# Fitting an antibody to a cupin surface

An arginine on a loop of the target stood out at this site, with both chains of the starting antibody Fv reaching for it. The target was a quercetin dioxygenase-like cupin family protein from Actinomycetes. All structures and binding outcomes here were computed, not measured.

Target sequence: MTSTPAEQPTPTVAEPAAEPGMIHVPGADELVLVQPESTVSRTVLKAEGVRVVVFGFDAGQVLTEHTAAMPVVLQTVRGHLRITADGRTVDLLPGDLLHLRTREPHAVEAVEPSILSLTMIDARRS

Starting Fv: VH: EVQLVESGGGLVKPGGSLKLSCAASGFTISKYEMSWVRQSPEKRLEWVATIDAVLAETYYPDSVKGRFTISRDNAKNTLYLQMSSLRSDDTAIYYCTRLEPRPAALDYWGQGTILTVSS VL: DIVVTQSPKFMSTSAGDRVSITCKARQDILSLLNWYQQKPGQSPKLLIYRVSNRHTGVPDRFTGSGSGTDFTLTISSVQSEDVADYFCQQTYGAYITFGAGTKLELK

H: and L: mark the antibody's heavy and light chains, each numbered sequentially, and target residues have no prefix. The arginine, R103, formed a salt bridge with H:E33. Elsewhere, H:V54 lay against F55, L63 and H66, and H:R102 paired with E65. Each design was compared with the best so far, called the parent sequence.

## 1. H:A53S and H:E57D

In CDR-H2, H:A53 had no steady target contact, while H:E57 lay against R51 and formed a salt bridge with it. The design ranked better and became the parent sequence.

The shorter aspartate kept the salt bridge without the packing, and the serine grazed T4 and H66. A shorter acid may pay less to hold still, but neither mutation was tested alone.

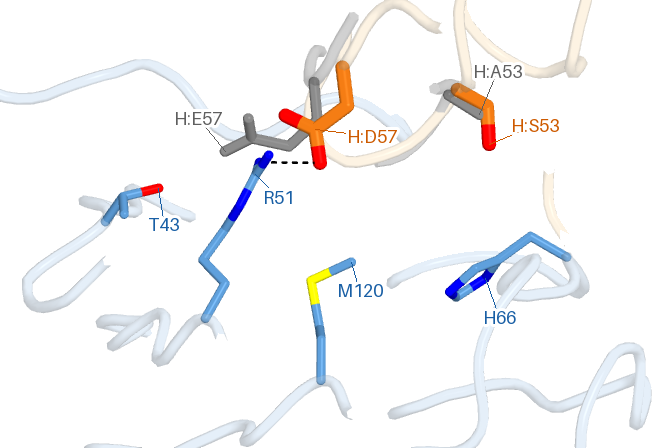
H:E57D and H:A53S near T43, R51, H66 and M120, with old side chains gray, new ones orange and target residues blue. Dashes in these pictures mark polar contacts in a single prediction; only those that persist from model to model count as bonds in the text.

## 2. H:D57V and L:Y95W

H:D57 supplied the salt bridge to R51, and L:Y95 in CDR-L3 rested on R124. The ranking was essentially unchanged, so the parent sequence stayed.

Valine traded the charge pair for packing against R51, and tryptophan still met R124. Nonpolar contact may have offset the lost salt bridge.

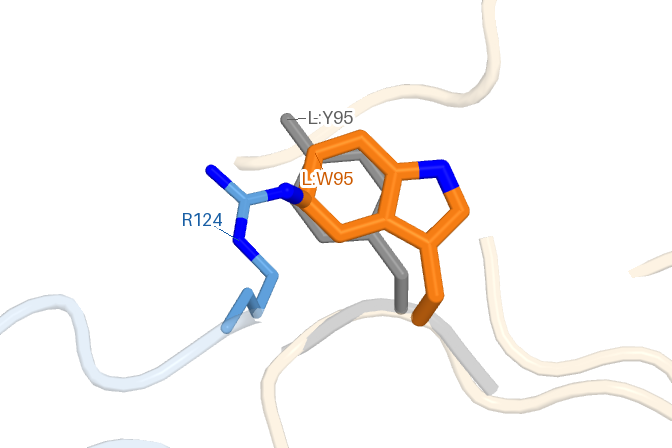
L:Y95W beside R124.

## 3. H:A104N and L:A94P

H:A104 in CDR-H3 sat against R103, and L:A94 in CDR-L3 only brushed A69. The calculation favored this pair, and both were carried forward.

Asparagine kept the packing and hydrogen-bonded to the R103 backbone, while L:R50 lost its own bond there. Proline settled onto A69. The amide's bond, a stiffer CDR-L3, or both could have helped.

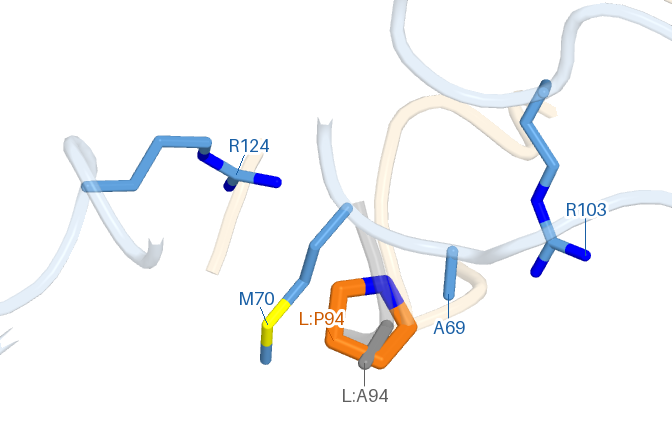
L:A94P with A69, M70, R103 and R124.

## 4. H:S53R and L:T91R

H:S53 lightly touched H66, and the backbone of L:T91 in CDR-L3 hydrogen-bonded to R103. This design was predicted to bind far more weakly.

H:R53 gained hydrogen bonds to T64 and the E65 backbone, but L:R91 put a positive charge against R103, and H:N104 lost its packing there. Repulsion probably outweighed the new bonds.

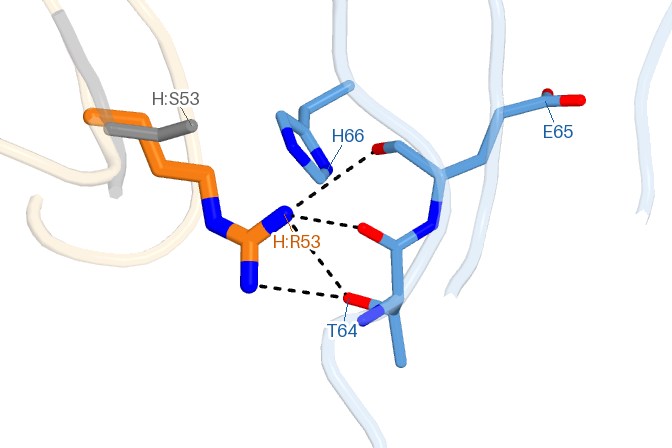
H:S53R with T64, E65 and H66.

## 5. H:L55A and L:G93K

H:L55 in CDR-H2 covered the hydrophobic strand residues V53 and F55, while the backbone of L:G93 in CDR-L3 bonded to R103. The result was far inferior by the score.

Alanine scarcely reached V53. L:K93 lost the R103 bond, instead meeting A123 and R124 and bonding to the A123 backbone. The pose shifted, with H:Y59 engaging R51 and M70. These gains apparently could not replace the hydrophobic cover and the hold on R103.

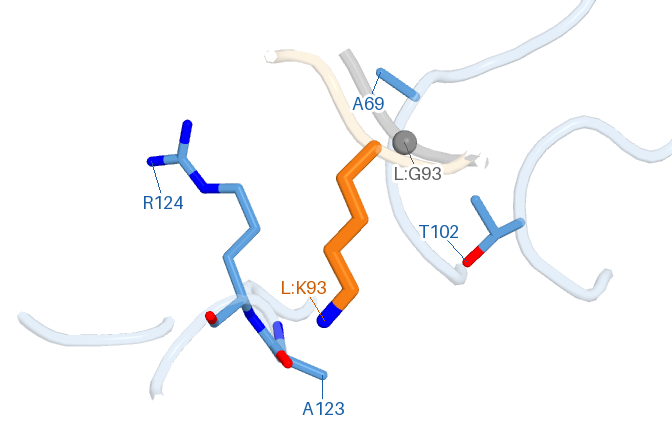
L:G93K with A69, T102, A123 and R124.

## 6. L:Y92Q and L:P94V

In CDR-L3, L:Y92 leaned on T102 and L:P94 on A69. The design ranked worse than the parent sequence.

Valine preserved the A69 contact, but glutamine found no steady partner. Losing the aromatic ring against T102 was the likelier cause, although removing the proline may also have loosened the loop.

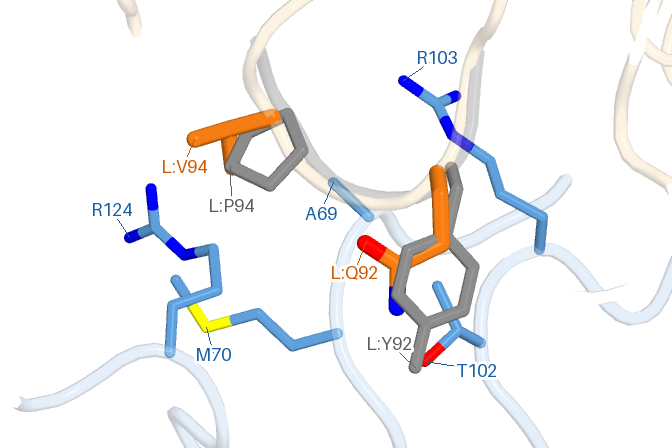
L:P94V and L:Y92Q with A69, M70, T102, R103 and R124.

## 7. H:L99V and L:P94T

H:L99 in CDR-H3 made only glancing contact with T67 and R103, and L:P94 rested on A69. The calculation strongly disfavored the pair.

Valine made no steady contact. Threonine stayed on A69 and added hydrogen bonds with A69 and R103, yet the pose moved: L:L32 and L:T91 let go of R103, and L:Y92 left T102. Either mutation might have disturbed the fit around that target loop.

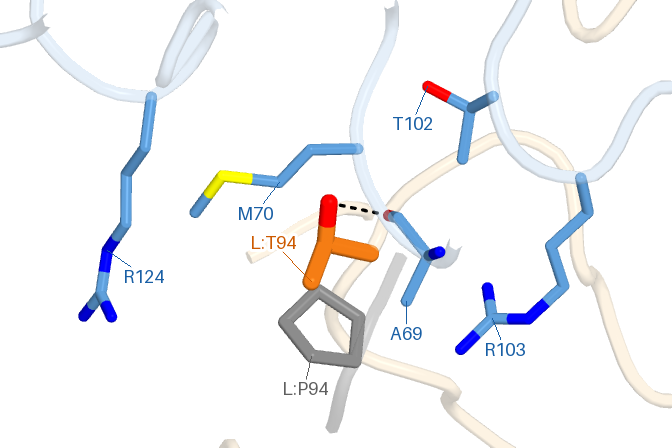
L:P94T with A69, M70, T102, R103 and R124.

## 8. H:L55R and H:N104E

H:L55 lay over V53 and F55, while H:N104 pressed against R103 and bonded to its backbone. This design ranked far worse.

The complex could not be modelled reliably, so contacts offered no explanation. On chemical grounds, arginine probably suited the hydrophobic patch poorly, and glutamate lacked the amide that can donate a hydrogen bond to a backbone carbonyl.

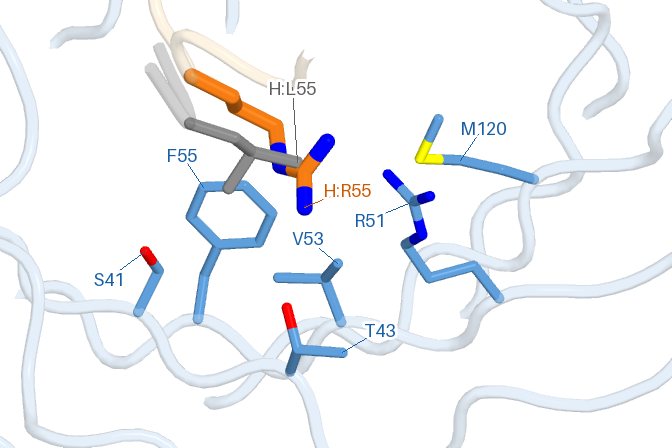
H:L55R with R51, V53, F55 and M120.

## 9. H:S30T and H:P101L

H:S30 in CDR-H1 skimmed T4, and H:P101 in CDR-H3 fitted against E65 and H66. Much weaker binding was predicted for the mutant.

Threonine skimmed T4 as before. Leucine kept the proline's partners and added T67, but H:R102 lost its packing on E65 and H:N104 its bond to R103. The proline may have been shaping CDR-H3 for its neighbours.

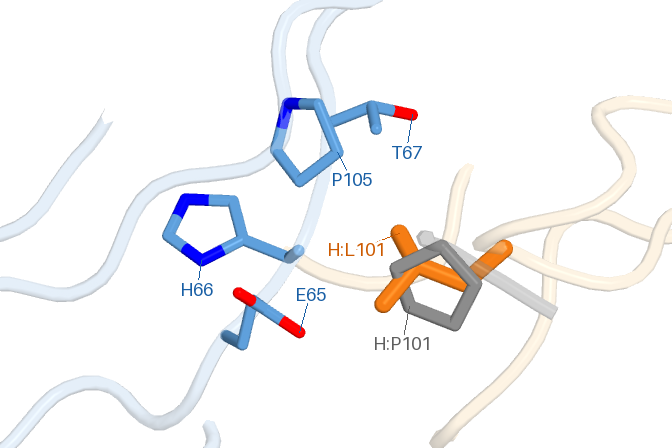
H:P101L with E65, H66, T67 and P105.

## 10. H:N104R and L:Y92F

H:N104 held R103 through packing and a bond to its backbone, and L:Y92 contacted T102. By the score, the design was far inferior.

No trustworthy pose emerged, leaving the new contacts unknown. An arginine beside R103 seemed a likelier culprit than the loss of a tyrosine hydroxyl, though the two were not separated.

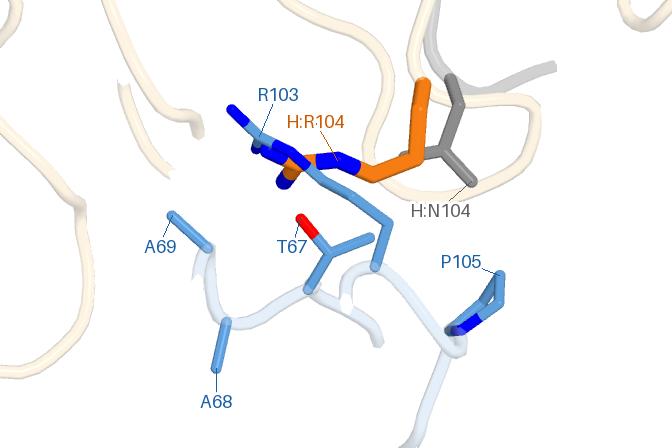
H:N104R, laid onto the parent sequence's pose, with T67, A68, A69, R103 and P105.

## 11. H:D57S and L:G93Y

H:D57 paired with R51, and the L:G93 backbone bonded to R103. The pair was heavily disfavored by the calculation.

Serine hardly reached R51, and tyrosine lay against R124 without the R103 bond. L:Y95 replaced L:P94 on A69, and H:V54 gained contact with L63. Since design 2 had given up the R51 salt bridge at no net cost, suspicion fell mainly on replacing the glycine.

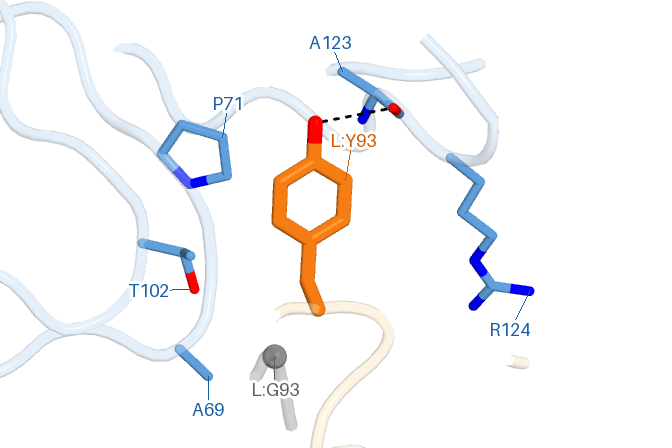
L:G93Y with A69, P71, T102, A123 and R124.

## 12. L:T91V and L:I96L

L:T91 bonded to R103 through its backbone, while L:I96, also in CDR-L3, had no steady target contact. The design was predicted to bind more tightly and became the parent sequence.

Valine kept the backbone bond, leucine just reached R103, and H:N104 gained a hydrogen bond to T67. These similarly sized replacements may have refined the packing around R103, though their separate shares were unknown.

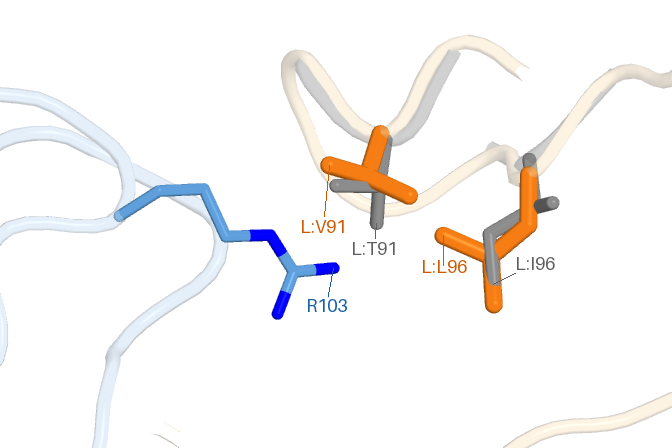
L:T91V and L:I96L beside R103.

## 13. H:L55K and L:Y95F

H:L55 covered V53 and F55, and L:Y95 by now only grazed R124. The design ranked far worse than its parent sequence.

Lysine kept V53 but lost F55, and H:N104 lost its T67 bond and R103 packing. Phenylalanine settled against R124, L:G93 bonded to the A69 backbone, and L:P94 met M70. Placing a charge at the hydrophobic patch probably cost more than those additions returned.

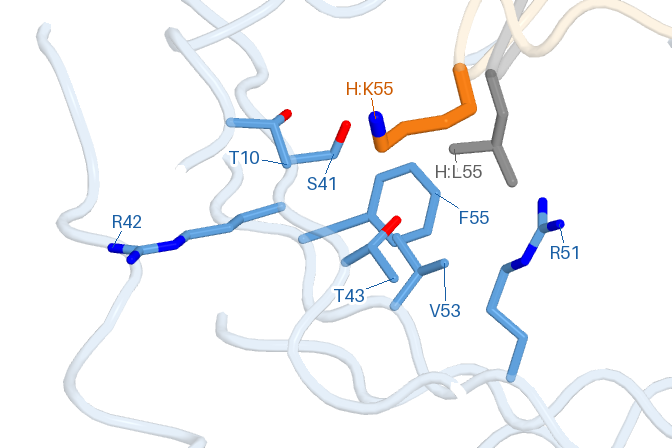
H:L55K with S41, T43, R51, V53 and F55.

## 14. H:P101E and L:L96V

H:P101 sat against E65 and H66, and L:L96 brushed R103. The calculation disfavored this design by a wide margin, so the parent sequence stayed.

Glutamate contacted H66 and T67 but not E65, while valine still brushed R103. H:R102 lost its E65 packing, H:N104 lost its T67 bond, and L:P94 exchanged R124 for M70. As in design 9, removing the proline may have distorted CDR-H3, perhaps compounded here by repulsion from E65.

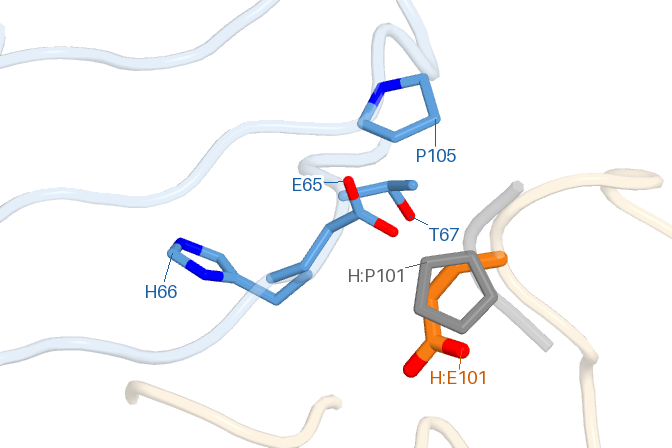
H:P101E with E65, H66, T67 and P105.

## What the predictions favored

Design 12 was the overall best and ranked far better than the start, with a confidently predicted interface. It carried H:A53S, H:E57D, H:A104N, L:T91V, L:A94P and L:I96L.

Final Fv: VH: EVQLVESGGGLVKPGGSLKLSCAASGFTISKYEMSWVRQSPEKRLEWVATIDSVLADTYYPDSVKGRFTISRDNAKNTLYLQMSSLRSDDTAIYYCTRLEPRPNALDYWGQGTILTVSS VL: DIVVTQSPKFMSTSAGDRVSITCKARQDILSLLNWYQQKPGQSPKLLIYRVSNRHTGVPDRFTGSGSGTDFTLTISSVQSEDVADYFCQQVYGPYLTFGAGTKLELK

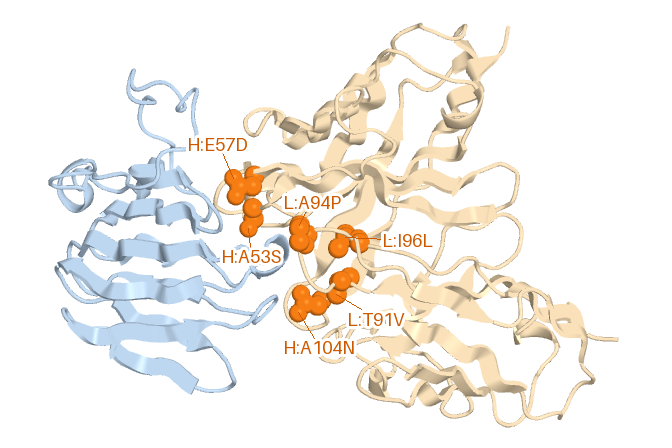
The whole final complex, with the target pale blue, the binder pale orange and side chains that differ from the start as orange spheres.

Because mutations came in pairs, preferences at single positions remained inferences. Above all, the predictions favored a close fit around R103: an acid at H:33, a neutral amide at H:104, leucine at L:32, and backbone bonds from a compact L:V91 and a glycine at L:93. Alongside, they favored tyrosine at L:92 against T102 and proline at L:94 against A69.

The patch around F55 was best served by hydrophobic H:V54 and H:L55, and the E65 loop by proline at H:101 followed by a positive H:R102. H:57 appeared more permissive, meeting R51 with either an acid or valine.

The changes to avoid, by these predictions, were positive charge beside R103, a charged or tiny residue at H:55, bulk at L:93 and replacement of H:P101. New contacts elsewhere did not rescue designs that made them.